The target is a DUF4248 domain-containing protein from Bacteroides caccae.

Target sequence: MKKVKEIDDEDEWSIKGFKSFSIAAVEYFPEYTSTDAAIKRMRHDIENDAQLLADLKPTHYTHKTARLSPKQQCILFTTWGPPEIKLRGHDETPENQK

Starting nanobody, numbered sequentially along the chain: QVQLVESGGGLVQAGGSLRLSCAASERTFSIAAMGWFRQAPGKEREFVAAINPYGNRTDYADSVKGRFTISRDNNKNTISLQMNSLKPEDTAVYYCAALTAYEGGGQVILKIHWGQGTQVTVSS

A model of the two together, with the target as the first chain:
């Protein structure tokens, strides 16, 4: 379950460079202990969300995408909120803007 | 640069309704999402609702699902929050928020901009 944190000194985020799809998947879906399971879940959620998939189409996202460009990361951030890389535990989730 | 102006707050009896509005000064695709947060005295600011730039994706806090509806106007720079079946626990300052995405220098900067807030008071 995603939860919104109070972010007084973190109302700004910077996305630089490419990120591995597998790393993003584990960050967005930390309930999975298998990286392969997290990857499959992330691809499923992207590809079964017609609007998200349409937003990603100009970025050349495919089922085989192994790295996320800064633009792709931004689209996911605006759709799912921040990934768990800022969390201080398993019970914290990305910003709730889905 | 992005300025947010809320309106529509006030005093209402429990079970009643209010409609909040928020207008953003910027009308560009740099606004990636808009939404509402609220803060009651002595509590942390909490998420209420969000909507994407095109109005076809919404999200709600569990405490308001089924009672509150977020919407966005045709020009994409004004959002509304229809609040029905109001409870005293909904009493708070309601803040409009906008998430902007700025590209430059090989990076994307995401930033939340806040309005000044509008008071909603629900009396029993």
């Amino acid at each position: 379950m995603k939860k919104v944190k109070e972010i007084d000194d973190e109302d700004e985020w910077s996305i630089k460079g490419f990120k591995s799809f597998s790393i993003a998947a584990v960050e967005y879906f930390p309930e999975y202990t298998s990286t392969d399971a997290a990857i499959k879940r992330m691809r499923h959620d992207i590809e079964n969300d017609a609007q998200l998939l349409a937003d990603l189409k100009p970025t050349h996202y495919t089922h085989k995408t192994a790295r996320l460009s800064p633009k792709q990361q931004c689209i996911l951030f605006t759709t799912w909120g921040p990934p768990e890389i800022k969390l201080r535990g398993h019970d914290e989730t990305p910003e709730n803007q889905k | 640069q992005v300025q947010l102006v809320e309106s529509g707050g006030g005093l209402v009896q429990a079970g009643g309704s209010l409609r909040l509005s928020c207008a953003a000064s910027e009308r560009t695709f740099s606004i990636a999402a808009m939404g509402w947060f609220r803060q009651a005295p002595g509590k942390e600011r909490e998420f209420v609702a969000a909507i994407n730039p095109y109005g076809n994706r919404t999200d709600y806090a569990d405490s308001v699902k089924g009672r509150f509806t977020i919407s966005r106007d045709n020009n994409k720079n004004t959002i509304s929050l229809q609040m029905n079946s109001l409870k005293p626990e909904d009493t708070a300052v309601y803040y409009c928020a906008a998430l902007t995405a700025y590209e430059g220098g090989g990076q994307v900067i995401l930033k939340i901009h806040w309005g000044q807030g509008t008071q909603v008071t629900v009396s029993s």

Nothing here is measured in a lab: every structure is predicted, and every effect is judged from the computed interface.

The first mutant changes glutamine 107 to glutamate in the nanobody's CDR3, and predicted affinity holds steady. Gln107 hydrogen-bonds to the target's Ser14 and lies against its Lys16. Glutamate keeps both contacts and adds a salt bridge to the lysine, but the charge pair may only repay the cost of shedding water. The starting design remains the current lead.

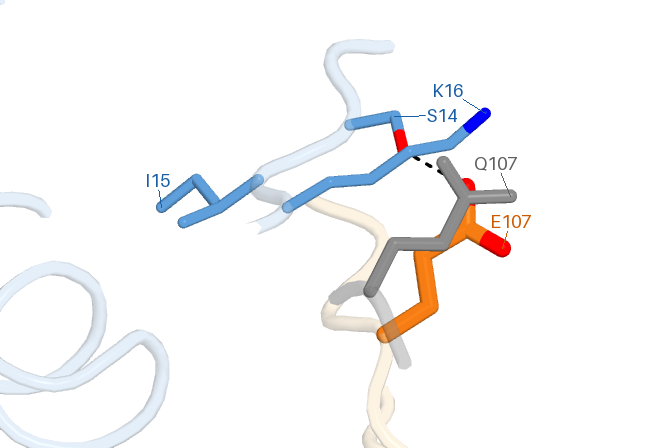
Glutamine 107 to glutamate beside target Ser14, Ile15 and Lys16, with the old side chain gray, the new one orange and target residues blue. Dashes in these pictures mark polar contacts in a single prediction; only those that persist from model to model count as bonds in the text.

Changing alanine 50 to tyrosine in CDR2 and lysine 111 to leucine in CDR3 decreases predicted affinity. Ala50 has no steady contact, and Lys111 only grazes the target's Asp11 and Glu12. The mutant cannot be placed reliably, so added bulk and the loss of a positive charge near those acids are both possible causes.

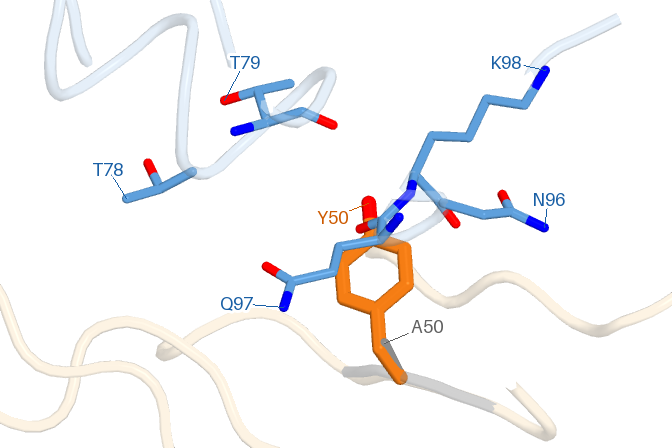
Alanine 50 to tyrosine, overlaid on the earlier pose, near target Thr78 and Thr79.

With isoleucine 112 to valine in CDR3, the modelled interface deteriorates. Ile112 makes a backbone hydrogen bond to the target's Asp11 and rests against its Trp13. Valine is a carbon shorter and may cover the tryptophan less well in this design, though the pose is too uncertain to tell.

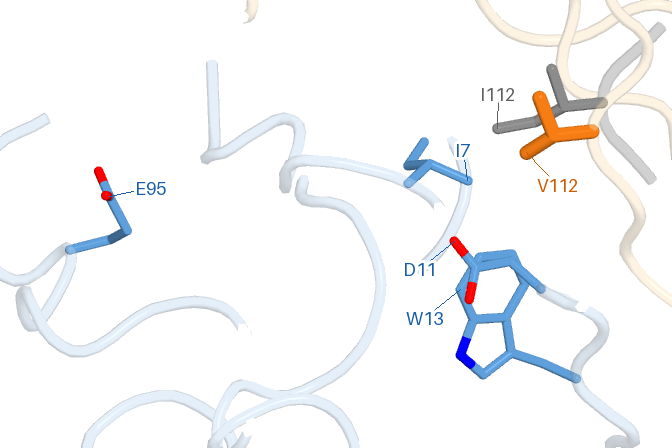
Isoleucine 112 to valine near target Ile7, Asp11 and Trp13.

Predicted affinity decreases when aspartate 59 to serine in CDR2 is paired with leucine 110 to phenylalanine in CDR3. Asp59 has no steady partner, whereas Leu110 bonds backbone to backbone with the target's Trp13 and sits among its Trp13, Ile15 and Phe77 side chains. No dependable pose emerges, and the loss cannot be assigned to either mutation.

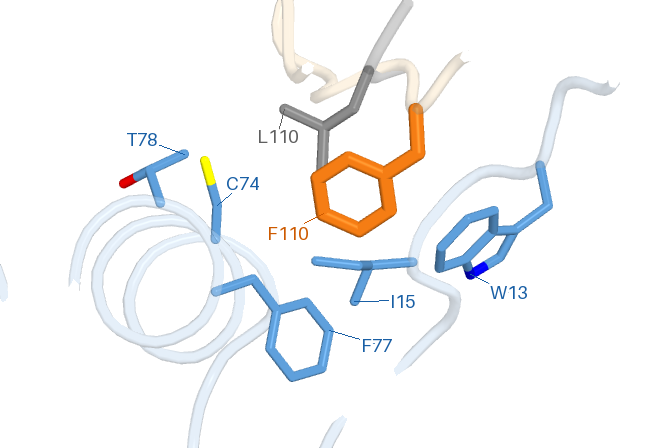
Leucine 110 to phenylalanine among target Trp13, Ile15, Cys74 and Phe77.

Alanine 33 to leucine in CDR1, with leucine 99 to isoleucine in CDR3, leaves predicted affinity essentially unchanged. The pose shifts: Leu33 reaches the target's Leu87, where alanine had no steady contact, and position 99 trades the target's Phe77 and Thr78 for its Pro82 and Ile85. The nanobody's Pro53 also meets target Thr78. One set of nonpolar contacts seems to replace another of similar worth, and the mutant is not kept.

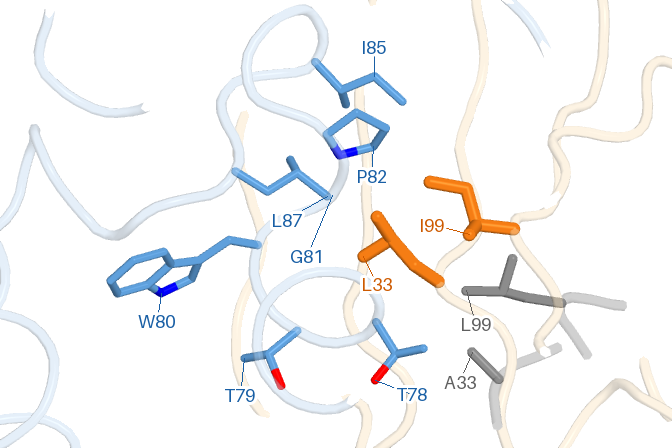
Leucine 99 to isoleucine and alanine 33 to leucine near target Thr78, Pro82, Ile85 and Leu87.

The next mutant combines aspartate 59 to isoleucine with leucine 99 to phenylalanine, and the modelled interface improves greatly. Unlike the aspartate, Ile59 lies against the target's Lys86 and Leu87. Phe99 gives up target Thr78 but keeps Phe77 and extends across Gly81, Pro82 and Ile85, a largely nonpolar surface that suits a broad ring.

The pose shifts as well. The nanobody's Ala33 forms a backbone hydrogen bond with target Thr78, its framework Phe47 meets target Ile85, and its Ala50 meets target Leu87, while its Gln107 loses contact with target Lys16. The gain probably reflects this wider hydrophobic footprint, although neither mutation is tested alone. Both are carried forward as the current lead.

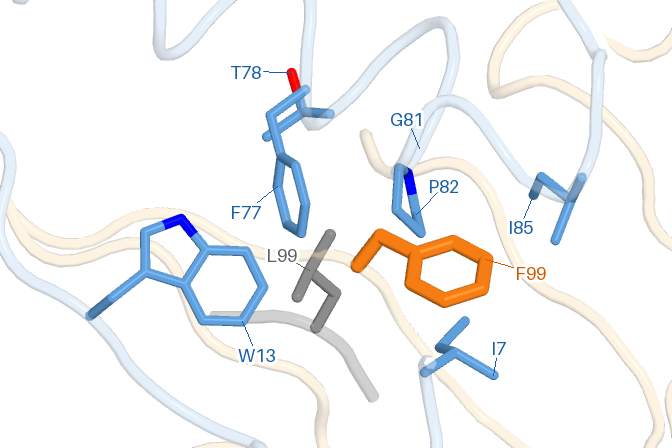
Leucine 99 to phenylalanine beside target Phe77, Gly81, Pro82 and Ile85.

Leucine 110 to phenylalanine, now made alone on the current lead, increases predicted affinity. The backbone bond to target Trp13 persists, as do contacts with its Trp13, Ile15 and Phe77, though the one with Cys74 goes. Nearby, the nanobody's Ala101 gains target Phe77 and its Glu103 gains target Pro70 and Cys74, while its Val108 loses target Ile15. A ring plausibly fills this aromatic site better, so the earlier loss may have come from Ser59 or from the different background. Phe110 joins the current lead.

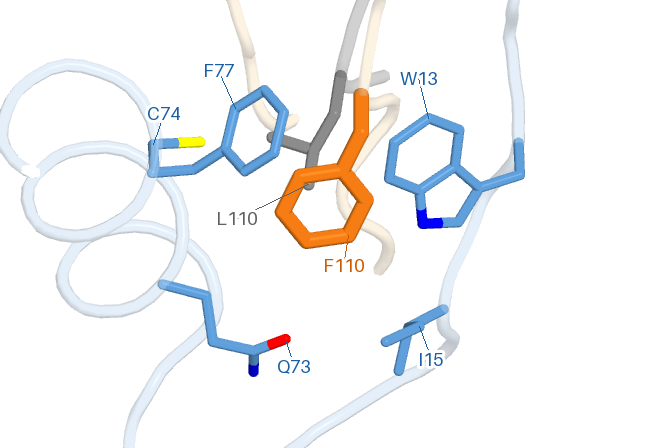
Leucine 110 to phenylalanine among target Trp13, Ile15, Gln73 and Phe77.

Two CDR3 mutations, alanine 101 to leucine and glycine 106 to methionine, together cause a large decrease in predicted affinity. Ala101 sits against the target's helix at Cys74 and Phe77, and Gly106 makes a backbone hydrogen bond with its Gly17. The mutant has no trustworthy placement, and either larger side chain could disturb the loop's fit.

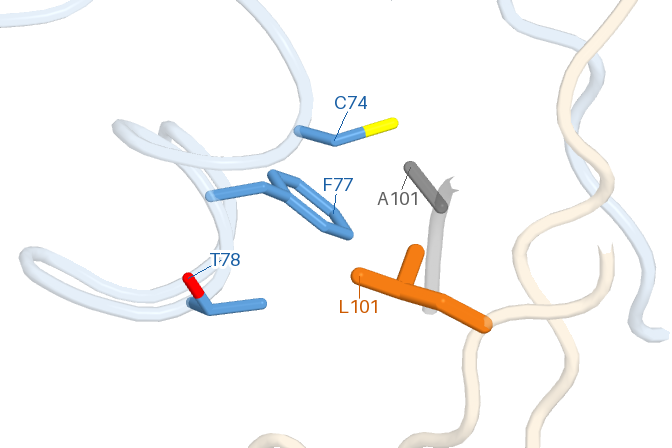
Alanine 101 to leucine facing target Cys74, Phe77 and Thr78.

Glutamine 107 to glutamate, repeated on the current lead, makes no real difference to predicted affinity. Here the glutamine rests on target Lys16; glutamate keeps that contact and adds packing and a hydrogen bond with target Ser14, but no salt bridge. Amide and acid appear interchangeable, and Gln107 stays.

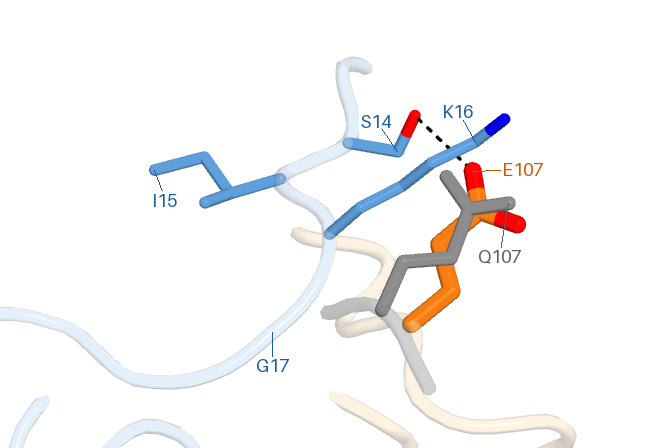
Glutamine 107 to glutamate alongside target Ser14, Ile15, Lys16 and Gly17.

When alanine 33 to histidine accompanies phenylalanine 110 to isoleucine, the modelled interface deteriorates sharply. The pose is unresolved, so the mutant's contacts are unknown. Histidine may crowd the backbone bond between Ala33 and target Thr78, and isoleucine removes the ring from the site at target Trp13, Ile15 and Phe77. Either could account for the loss.

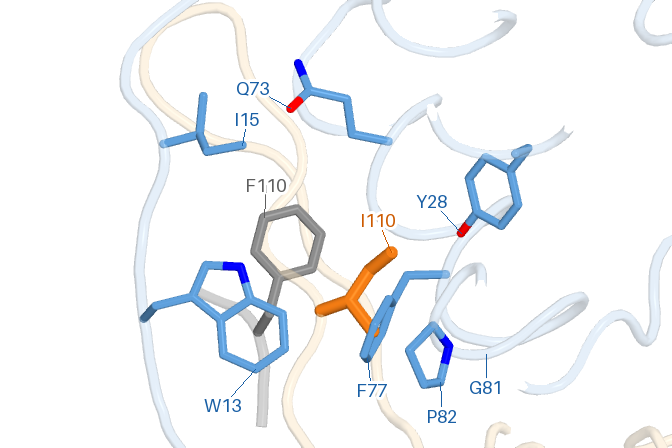
Phenylalanine 110 to isoleucine, overlaid on the earlier pose, near target Trp13, Ile15 and Phe77.

Alanine 33 to isoleucine, plus asparagine 52 to serine in CDR2, decreases predicted affinity steeply. Ile33 touches the target's Thr78, Thr79, Trp80 and Leu87, but the backbone bond to Thr78 is gone. Position 52 is marginal with either residue. The nanobody's Pro53 loses target Thr79, and its Tyr54 loses both target Leu52 and a hydrogen bond to target Asp55. The bulkier Ile33 may prop the surfaces apart, though a role for Ser52 cannot be excluded.

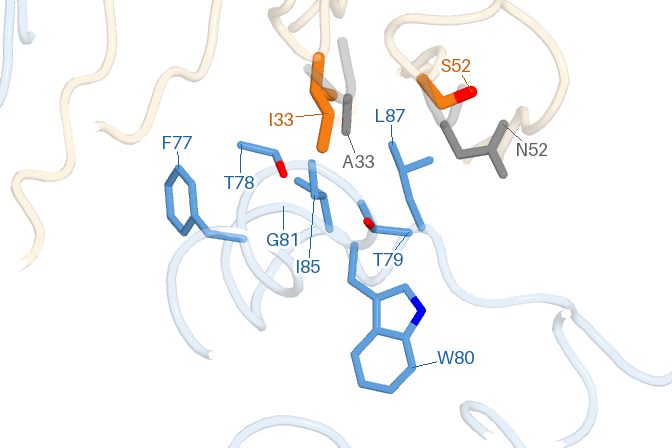
Alanine 33 to isoleucine and asparagine 52 to serine near target Thr78, Thr79, Trp80 and Leu87.

The modelled interface deteriorates with glycine 106 to leucine alone. The backbone bond to target Gly17 survives, the new side chain finds no partner, and the nanobody's Pro53 gains target Thr78. These contacts do not explain the loss. The loop may need a backbone shape that glycine adopts most easily, which would also fit the methionine mutant.

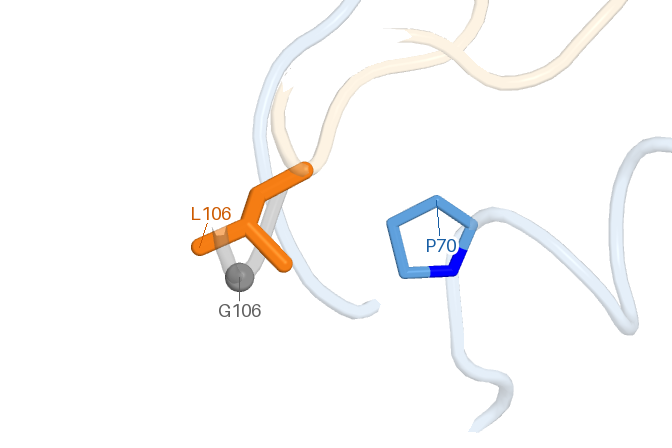
Glycine 106 to leucine with target Pro70.

A mutant carrying tyrosine 54 to lysine in CDR2 and tyrosine 102 to proline in CDR3 shows a large decrease in predicted affinity. Tyr54 lies against the target's Gln51, Leu52 and Thr79 and hydrogen-bonds to its Asp55, while Tyr102 only brushes its Cys74. Lysine lacks the flat ring and proline restricts the backbone, but with no reliable pose their effects cannot be separated.

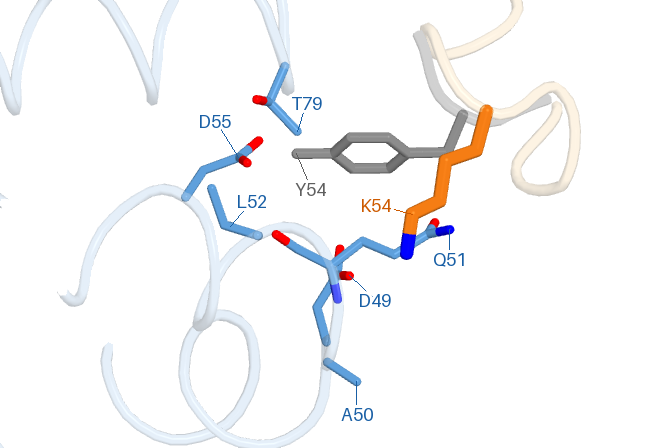
Tyrosine 54 to lysine, overlaid on the earlier pose, near target Gln51, Leu52, Asp55 and Thr79.

Isoleucine 112 to valine, retried on the current lead, leaves predicted affinity about level. Valine retains the backbone bond to target Asp11 and the contact with target Trp13, but no longer packs against Asp11. Elsewhere, the nanobody's Pro53 meets target Thr78 and its Arg57 hydrogen-bonds to the backbone of target Gly89. The broader interface may now absorb a trim that the starting design could not. Ile112 is retained.

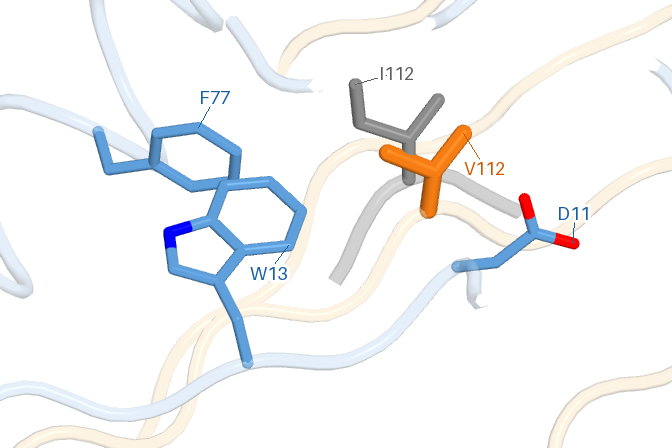
Isoleucine 112 to valine beside target Asp11, Trp13 and Phe77.

Tyrosine 54 to arginine, with isoleucine 109 to glycine in CDR3, makes the modelled interface deteriorate severely. Arg54 forms a salt bridge with target Asp49 in place of all the tyrosine's contacts. Gly109 loses the isoleucine's contact with target Glu12 and may loosen the pairing with the target's strand. As the pose shifts, the nanobody's Phe47 moves from target Ile85 to Leu87, and its Asn52 reaches target Thr79 and Trp80. However, its Ala33 loses the bond to target Thr78 and its Ala50 loses target Leu87. The new contacts evidently do not compensate, whichever mutation drives the shift.

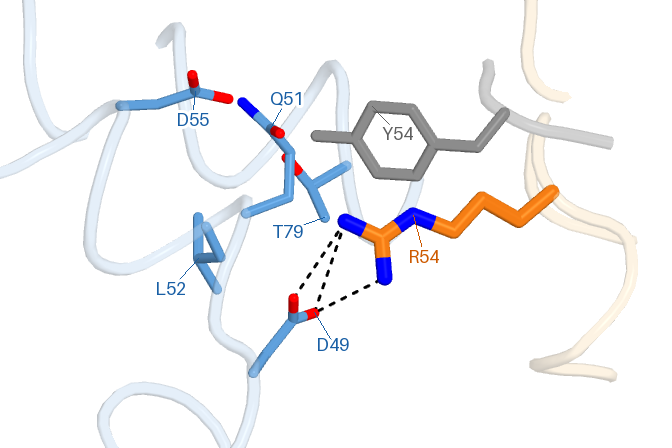
Tyrosine 54 to arginine near target Asp49, Gln51, Leu52, Asp55 and Thr79.

Predicted affinity decreases substantially for alanine 33 to threonine combined with isoleucine 112 to methionine. Both original residues make backbone bonds, to target Thr78 and Asp11 respectively, and the mutant's pose is uncertain. This is another loss involving a larger residue at 33 in this background, but flexible methionine may also fit poorly against target Trp13.

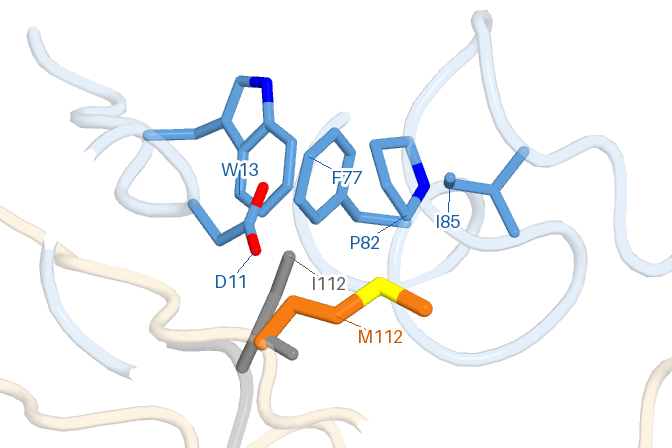
Isoleucine 112 to methionine near target Asp11, Trp13 and Phe77.

The modelled interface is about as good after isoleucine 59 to valine. The shorter side chain lets go of target Lys86 but keeps target Leu87, suggesting that the leucine is the more useful partner. The current lead keeps Ile59.

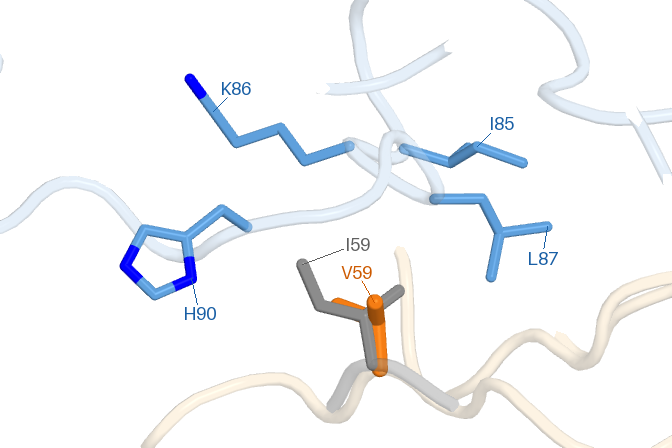
Isoleucine 59 to valine beside target Lys86 and Leu87.

Tyrosine 102 to asparagine and valine 108 to alanine, both in CDR3, together increase predicted affinity. Asn102 skims target Cys74 just as the tyrosine does, and Ala108 preserves valine's backbone bond to target Ile15 and its contacts with target Pro70 and Gln73. The nanobody's Ala101 loses target Phe77, and its Glu103 loses target Cys74. The contacts therefore do not explain the gain; smaller side chains may let the loop settle more easily. Both mutations enter the current lead.

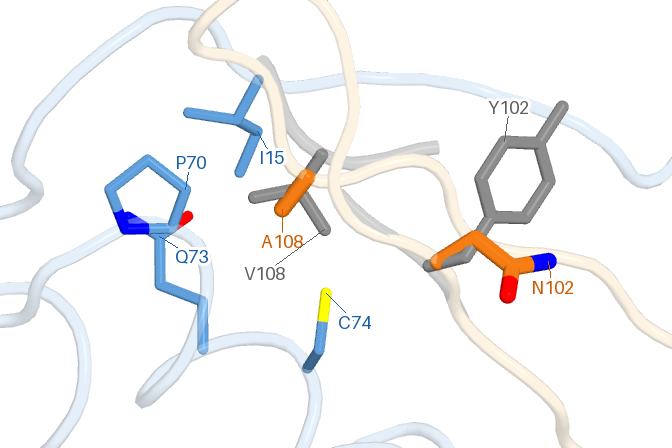
Valine 108 to alanine and tyrosine 102 to asparagine near target Ile15, Pro70, Gln73 and Cys74.

With alanine 101 to leucine on its own, predicted affinity decreases sharply. Leucine still touches target Cys74, but the pose shifts. The nanobody's Ala33 loses its bond to target Thr78, its Phe47 leaves target Ile85, and its Pro53 leaves target Thr79. Leucine seems too large for the space against the helix and probably levers the nanobody out of position, consistent with the earlier mutant containing it.

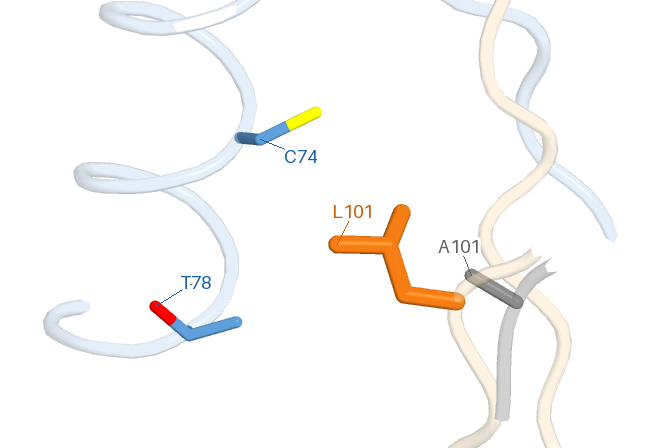
Alanine 101 to leucine near target Cys74 and Thr78, with the earlier nanobody overlaid on the new pose.

The best design overall carries aspartate 59 to isoleucine, leucine 99 to phenylalanine, tyrosine 102 to asparagine, valine 108 to alanine and leucine 110 to phenylalanine. Its interface is confidently modelled, and its predicted affinity is far higher than that of the starting design.

Final sequence: QVQLVESGGGLVQAGGSLRLSCAASERTFSIAAMGWFRQAPGKEREFVAAINPYGNRTIYADSVKGRFTISRDNNKNTISLQMNSLKPEDTAVYYCAAFTANEGGGQAIFKIHWGQGTQVTVSS

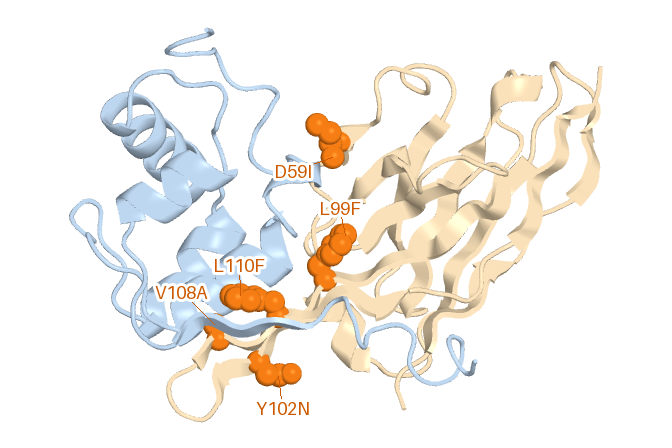
The final complex, with the target pale blue, the nanobody pale orange and side chains that differ from the start as orange spheres.

For this target, the predictions favor a CDR3 that pairs with an exposed strand, with nanobody positions 106, 108, 110 and 112 bonding backbone to backbone with target Gly17, Ile15, Trp13 and Asp11. Glycine is preferred at 106 and phenylalanine at 110, against target Trp13, Ile15 and Phe77. Isoleucine is the safer choice at 112. Asn102 and Ala108 are favored as a pair.

The predictions also favor covering the target's nonpolar surface from Phe77 to Leu87, using the nanobody's Phe99 together with a branched aliphatic residue at 59, supported by its Phe47 and Ala50. In this pose, nanobody position 101 needs to stay small against target Cys74. Ala33, bonded to target Thr78, and Tyr54, which offers a ring to target Leu52 and a hydrogen bond to target Asp55, are also worth preserving, although both are only mutated alongside other positions.

The changes to avoid are added bulk at nanobody positions 101 and 106, and probably at 33, along with trading the ring at 54 for a positive charge. Neither new salt bridge, from position 54 or 107, comes with a predicted gain, so the models point toward close hydrophobic fit with the backbone bonds intact.